The starting design is a nanobody modelled against glutamate–cysteine ligase from Eubacteriales, resting its three CDR loops on a patch of helix, strand and loop. All structures and binding effects described here are computed, and none has been measured.

Target sequence, possibly one domain of the enzyme: MIEYENYGKLESLAELENAIEMGLDIEFLLYDTRYNISWRDNKPFICECPEGVAKFFDTSELLLQRYEVGDNPLKSLWGDMKILSM

Starting nanobody: QVQLQESGGGLVQAGSSLRLACAATGSIGSIKIMGWYRQAPGKQRGMVAIISDRGRTKYADSVKGRFTISRDNAKNTVYLQMNSLKPEDTATYYCHAMEFRIIDGVLLRVDYWGQGTQVTVSS

Structure prediction before any mutation:
Amino acid sequence: MIEYENYGKLESLAELENAIEMGLDIEFLLYDTRYNISWRDNKPFICECPEGVAKFFDTSELLLQRYEVGDNPLKSLWGDMKILSM
Amino acid sequence: QVQLQESGGGLVQAGSSLRLACAATGSIGSIKIMGWYRQAPGKQRGMVAIISDRGRTKYADSVKGRFTISRDNAKNTVYLQMNSLKPEDTATYYCHAMEFRIIDGVLLRVDYWGQGTQVTVSS
Repeated sequence: MIEYENYGKLESLAELENAIEMGLDIEFLLYDTRYNISWRDNKPFICECPEGVAKFFDTSELLLQRYEVGDNPLKSLWGDMKILSM
Repeated sequence: QVQLQESGGGLVQAGSSLRLACAATGSIGSIKIMGWYRQAPGKQRGMVAIISDRGRTKYADSVKGRFTISRDNAKNTVYLQMNSLKPEDTATYYCHAMEFRIIDGVLLRVDYWGQGTQVTVSS
């Protein structure tokens, strides 16, 4: 049995983009893989948890546009994200 | 529960400065974003400036370069320094705080609002 009972869904892409822009530490599931979005050295990054390599972007918008999961940009997948903490 | 108390509003002449303060009390450890919104009569409440618990800020275009938001973590207080005030800045200014909670599998955005403080800028 999968224990994902403590997650929530985003209301909009704008909510996600603003959360990243404001530097919130976001942890989520997407298609049974766990991800973390946060900031290091004044750049936003995303990594697969727990052992993924962080990939850095110049802006939150570029992160959402250019990070891909299964050939789809994360920006298009926001509605499938299961937020674990934010 | 979070309670927000604004102070520092008033009546001033155009070109003057004011400093608003918002003190947060209660269960404040989960607050992620605090800031200021304003509402003039007949208009919708709009964002003025916000600051996250990580120190990142965002400003409305109409106040950039004139207003500065800052945070004093020791006092759990955010400030809005308002310089070069214009009559168009006249509004009720509301302190806002926001957190996220997951309750029964639902992500809830929880917003807290102060009662507001009036800023009036005369010509």

Numbering is sequential along each chain, with no antibody scheme. The binder's Ile33, Ile50, Ser52 and Arg56 surround target Met22, and Ser52 hydrogen-bonds to its backbone. Arg56 also lies against target Trp39 and hydrogen-bonds to target Asn42 and the Glu21 backbone, while binder Lys32 rests on target Leu24. In CDR3, Phe100 meets target Met86, Ile102 covers target Asn6, Tyr7 and Leu84, and Leu107 covers target Gly8, Lys9 and Ile83.

All mutations are in the binder. Each mutant is built from and compared with the reference, the best design so far.

## Mutant 1: positions 29, 102, 107

Gly29Phe, Ile102Val and Leu107Ala have a negative predicted effect. The shortened CDR3 side chains give up most of their packing around target Tyr7 and Ile83, and Phe29 finds no lasting partner. New salt bridges from binder Arg109 to target Glu11 and Glu15 apparently do not compensate.

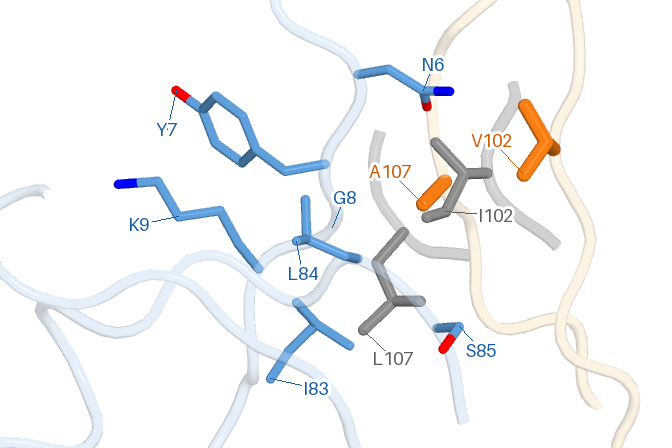
Leu107Ala and Ile102Val near target Tyr7, Ile83 and Leu84, with old side chains gray, new ones orange and target residues blue. These views use one predicted model apiece and draw its polar contacts as dashes; the text goes by what most predictions agree on, which may be fewer bonds.

## Mutant 2: positions 52, 56, 57

With Ser52Phe, Arg56Pro and Thr57Ser, the modelled interaction gets much weaker. No reliable pose emerges, but neither phenylalanine nor proline can supply the side-chain hydrogen bonds that probably anchor CDR2.

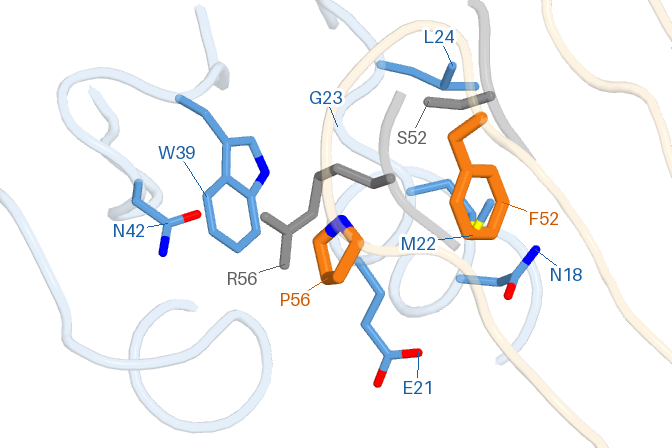
Arg56Pro and Ser52Phe, overlaid on the reference pose near target Glu21, Met22 and Trp39.

## Mutant 3: positions 54, 56, 102

The mutant carrying Arg54Tyr, Arg56Asn and Ile102Leu is predicted to bind far worse. Its placement is uncertain. Asparagine is polar, but may be too short to span target Glu21, Trp39 and Asn42 as arginine does.

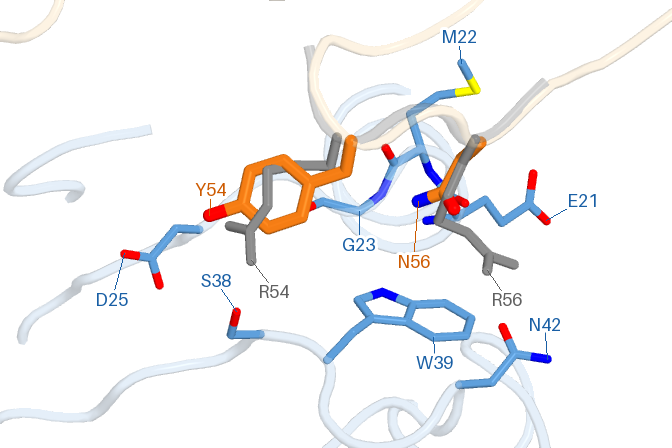
Arg56Asn and Arg54Tyr, overlaid on the reference pose near target Asp25, Trp39 and Asn42.

## Mutant 4: positions 50, 54, 103

Ile50Val, Arg54Lys and Ile103Arg have a positive predicted effect. Arg54 only grazes the target, whereas Lys54 sits against target Gly23 and forms a salt bridge with Asp25, a plausible source of the gain. Val50 still meets target Met22, Arg103 makes no lasting contact, and binder Gly105 gains a backbone hydrogen bond to target Lys9. All three mutations pass into the new reference.

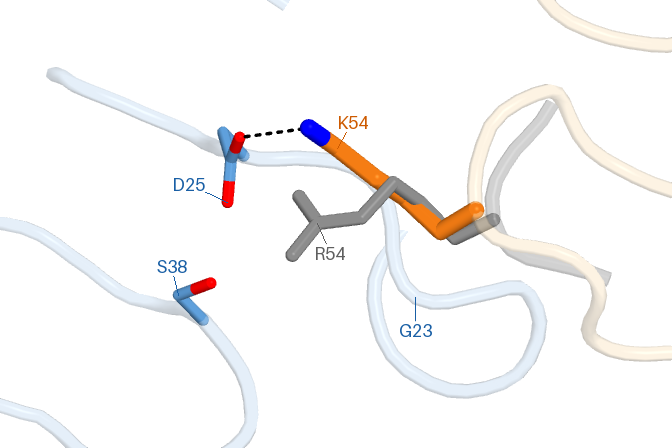
Arg54Lys beside target Gly23, Asp25 and Ser38.

## Mutant 5: positions 102, 106, 107

Ile102Tyr, Val106Leu and Leu107Lys make the modelled interaction much weaker. Tyr102 leaves target Asn6, Tyr7 and Gly8 for Ser85 and Met86, while Lys107 gains hydrogen bonds and a salt bridge to target Glu15. Polar groups must shed water to enter an interface, so these bonds may not repay the loss of two aliphatic side chains.

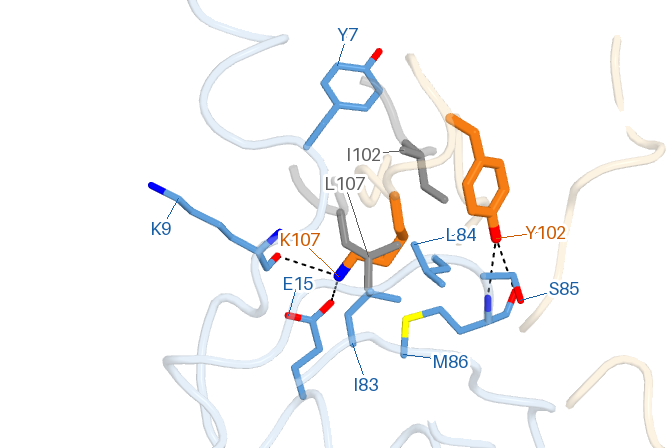
Leu107Lys and Ile102Tyr near target Glu15, Leu84 and Met86, with the reference overlaid on the new pose.

## Mutant 6: positions 50, 56, 100

Given Val50Phe, Arg56Ile and Phe100Trp, the nanobody is predicted to bind more weakly. Ile56 still touches target Met22 and Trp39 but cannot hydrogen-bond to Glu21 or Asn42, suggesting that packing alone is insufficient here. Phe50 stays on target Met22, and Trp100 loses touch with target Glu15.

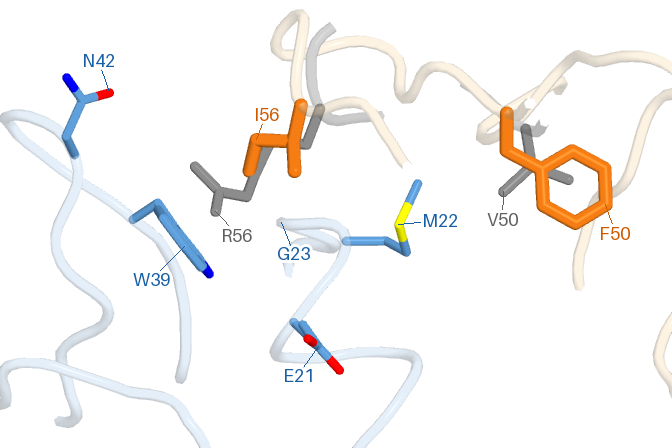
Arg56Ile and Val50Phe near target Met22, Trp39 and Asn42.

## Mutant 7: positions 53, 56, 58

For Asp53Ile, Arg56Asn and Lys58Tyr, the predicted effect is strongly negative. There is no trustworthy pose to inspect. Since Asp53 and Lys58 only brush the target in the reference, losing Arg56 is the likeliest cause.

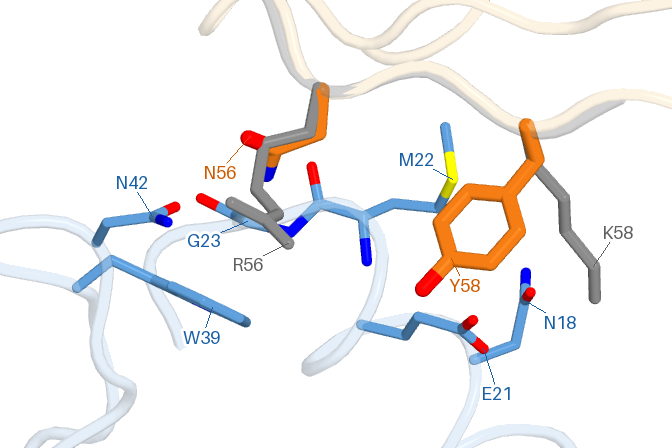
Arg56Asn and Lys58Tyr, overlaid on the reference pose near target Asn18, Glu21 and Trp39.

## Mutant 8: positions 52, 53, 107

Ser52Ala, Asp53Glu and Leu107Phe give a design predicted to bind much worse. Ala52 still touches target Met22 but lacks the hydroxyl that bonds to its backbone, which may contribute. Glu53 makes no lasting contact and Phe107 keeps leucine's partners. Elsewhere, binder Lys32 and Gly105 lose their hold on the target.

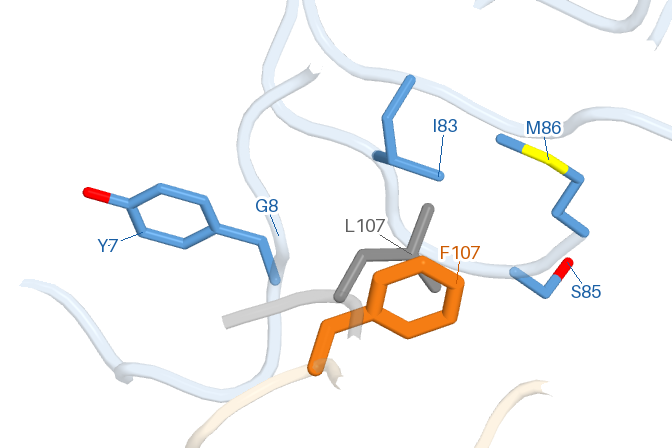
Leu107Phe near target Gly8, Ile83 and Met86, with the reference overlaid on the new pose.

## Mutant 9: positions 56, 100, 102

After Arg56Thr, Phe100Trp and Ile102Ala, the modelled interaction gets far weaker. The binder cannot be placed with confidence, perhaps because shortening residues 56 and 102 undermines CDR2 and CDR3 at once.

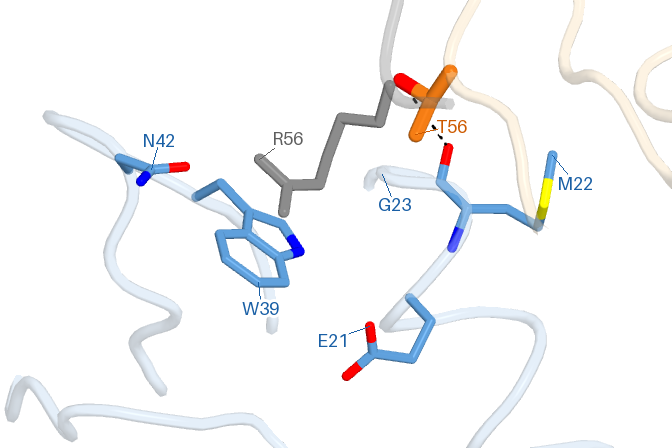
Arg56Thr near target Glu21, Trp39 and Asn42.

## Mutant 10: positions 50, 54, 103

Val50Ile, Lys54Arg and Arg103Val have a negative predicted effect. The first two restore starting residues. Arg54 now keeps the salt bridge to target Asp25, so that charge pair alone seems not to explain mutant 4. What disappears is the packing on target Gly23 and the bond from binder Gly105 to target Lys9.

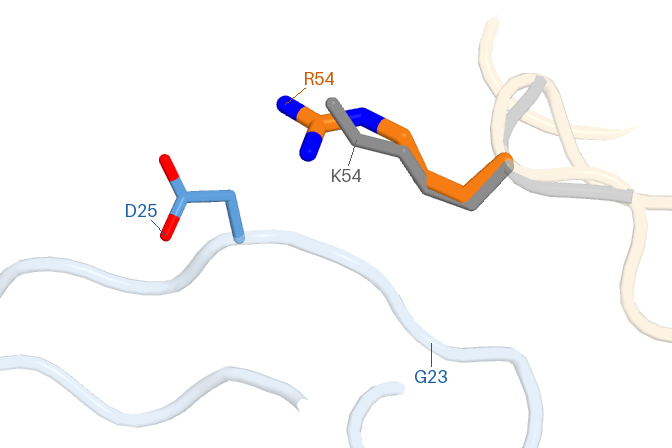
Lys54Arg beside target Gly23 and Asp25.

## Mutant 11: positions 57, 106, 107

With Thr57Glu, Val106Leu and Leu107Phe, the design is predicted to bind worse. Phe107 retains target Gly8, Ile83 and Met86, and the other two residues hardly engage. Binder Gly105 loses its hydrogen bond while binder Lys58 gains one to target Asn18, so the contacts offer no clear explanation.

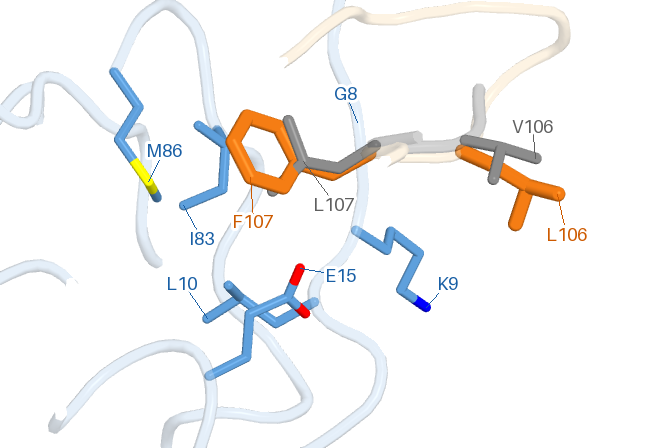
Leu107Phe and Val106Leu near target Gly8, Ile83 and Met86.

## Mutant 12: positions 32, 105, 107

Lys32Met, Gly105Leu and Leu107Tyr leave the modelled interaction much weaker, with no dependable pose. Glycine permits backbone angles that leucine disfavors, so CDR3 may no longer fit beside target Gly8 and Lys9, although the other mutations could also be responsible.

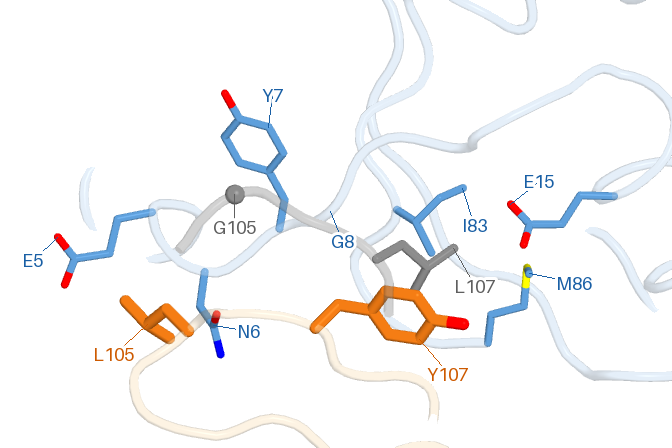
Leu107Tyr and Gly105Leu, overlaid on the reference pose near target Tyr7, Gly8 and Ile83.

## Mutant 13: positions 52, 100, 102

The combination of Ser52Gln, Phe100Leu and Ile102Leu is predicted to bind far more weakly. Its pose is unresolved. Glutamine may be too long to reproduce serine's bond to target Met22, and the leucines preserve hydrophobicity but alter the shapes facing target Leu84 and Met86.

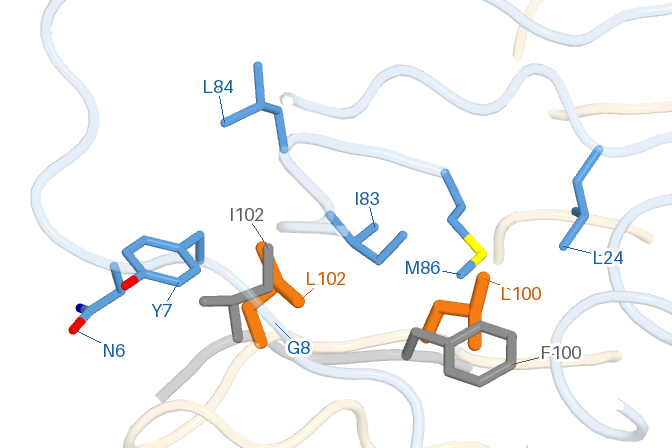
Ile102Leu and Phe100Leu near target Tyr7, Leu24, Leu84 and Met86.

## Mutant 14: positions 50, 100, 105

Val50Ile, Phe100Trp and Gly105Ser have a strongly negative predicted effect. Ile50 stays on target Met22, Trp100 adds a hydrogen bond to target Glu15, and Ser105 trades the bond with target Lys9 for packing on Tyr7. These modest changes do not readily explain so large a loss.

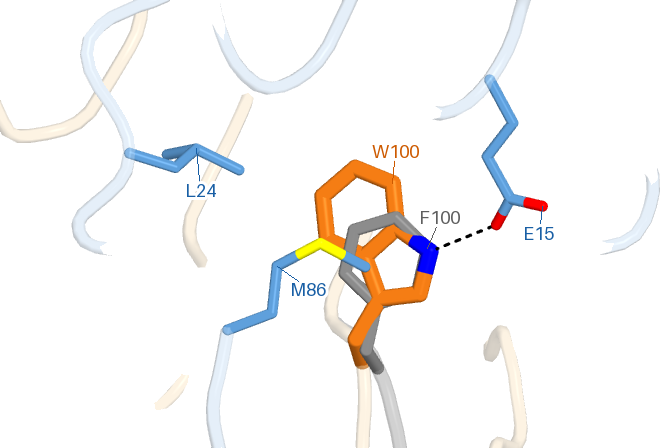
Phe100Trp near target Glu15, Leu24 and Met86.

## Mutant 15: positions 33, 52, 56

With Ile33Leu, Ser52Trp and Arg56Leu, the modelled interaction gets far weaker, and no convincing pose is found. All three positions border target Met22 in the reference. Tryptophan probably crowds this site, and neither it nor leucine is likely to replace the original hydrogen bonds.

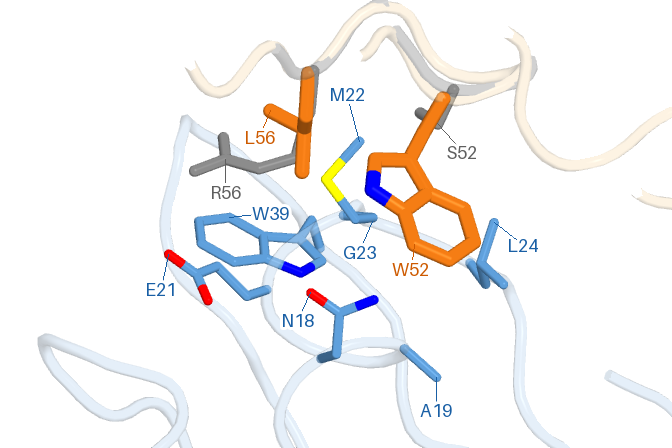
Arg56Leu and Ser52Trp, overlaid on the reference pose near target Glu21, Met22 and Trp39.

## Mutant 16: positions 53, 98, 110

Asp53Asn, Met98Leu and Val110Ile give a design predicted to bind more tightly. The contacts do not show why: Asn53 only skims target Leu24, as aspartate does, and the other two have no lasting partner. Binder Ile102 exchanges target Gly8 for Ile83, and binder Gly105 loses its hydrogen bond. Removing a negative charge near an acidic surface may help, as may better internal support for CDR3. The reference takes on all three mutations.

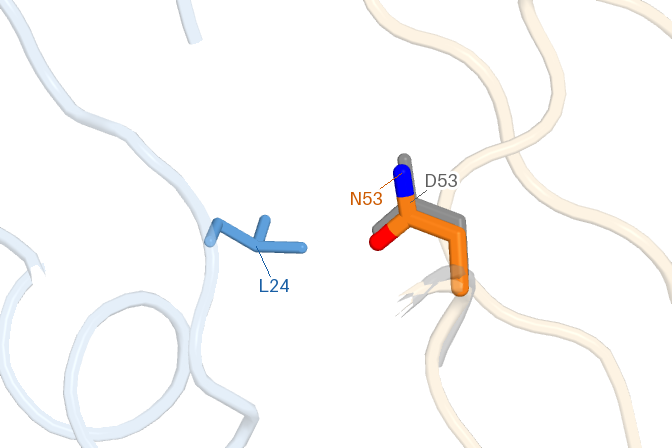
Asp53Asn beside target Leu24.

## Mutant 17: positions 56, 107, 109

For Arg56Asn, Leu107Phe and Arg109Tyr, the predicted effect is negative. The pose shifts: Asn56 bonds to target Asp25 and Ser38, and binder Ile33 and Val50 leave target Met22. Tyr109 hydrogen-bonds to target Glu15 but forfeits arginine's salt bridges with Glu11 and Glu15. Broader packing by Phe107 apparently cannot offset these losses.

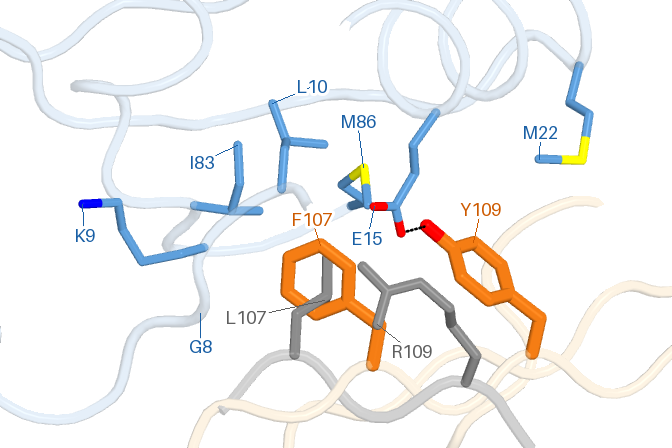
Leu107Phe and Arg109Tyr near target Glu15, Met22, Ile83 and Met86.

## The resulting design

The best design is mutant 16, which carries Ile50Val, Asp53Asn, Arg54Lys, Met98Leu, Ile103Arg and Val110Ile. It is predicted to bind far better than the starting nanobody, and its interface is modelled with confidence.

Final sequence: QVQLQESGGGLVQAGSSLRLACAATGSIGSIKIMGWYRQAPGKQRGMVAVISNKGRTKYADSVKGRFTISRDNAKNTVYLQMNSLKPEDTATYYCHALEFRIRDGVLLRIDYWGQGTQVTVSS

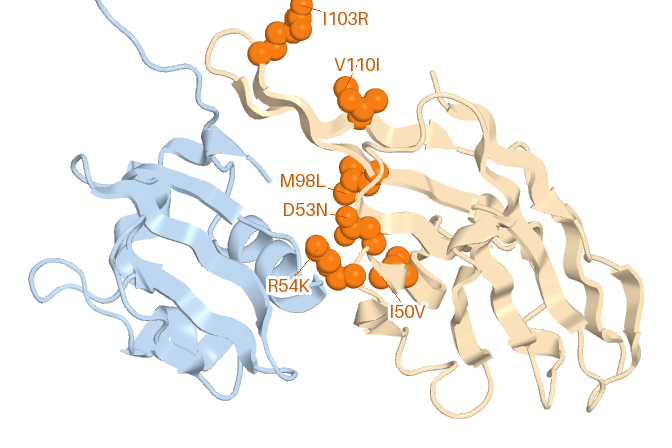
The final complex, with the target pale blue, the binder pale orange and side chains that differ from the start as orange spheres.

## What the target wants

Because the mutations come in threes, preferences at single positions remain inferences. Around target Met22, the predictions favor aliphatic binder residues at 33 and 50, a small hydrogen-bonding serine at 52, and arginine at 56, which can pack on target Trp39 while bonding to Asn42 and the Glu21 backbone. They also favor positive charge opposite the target's acids, with binder Lys54 facing Asp25 and binder Arg109 facing Glu11 and Glu15.

In CDR3, the predictions favor specific hydrophobic shapes: Phe100 against target Leu24 and Met86, Ile102 against target Tyr7, Ile83 and Leu84, and Leu107 against target Gly8, Lys9 and Met86. Glycine seems preferred at 105, although its hydrogen bond is dispensable.

The changes to avoid are replacing Ser52 or Arg56 and shrinking, enlarging or reshaping those three hydrophobic residues. Every mutant that does so is predicted to bind worse, even when it gains polar contacts. Both predicted gains keep this core and adjust the residues around it.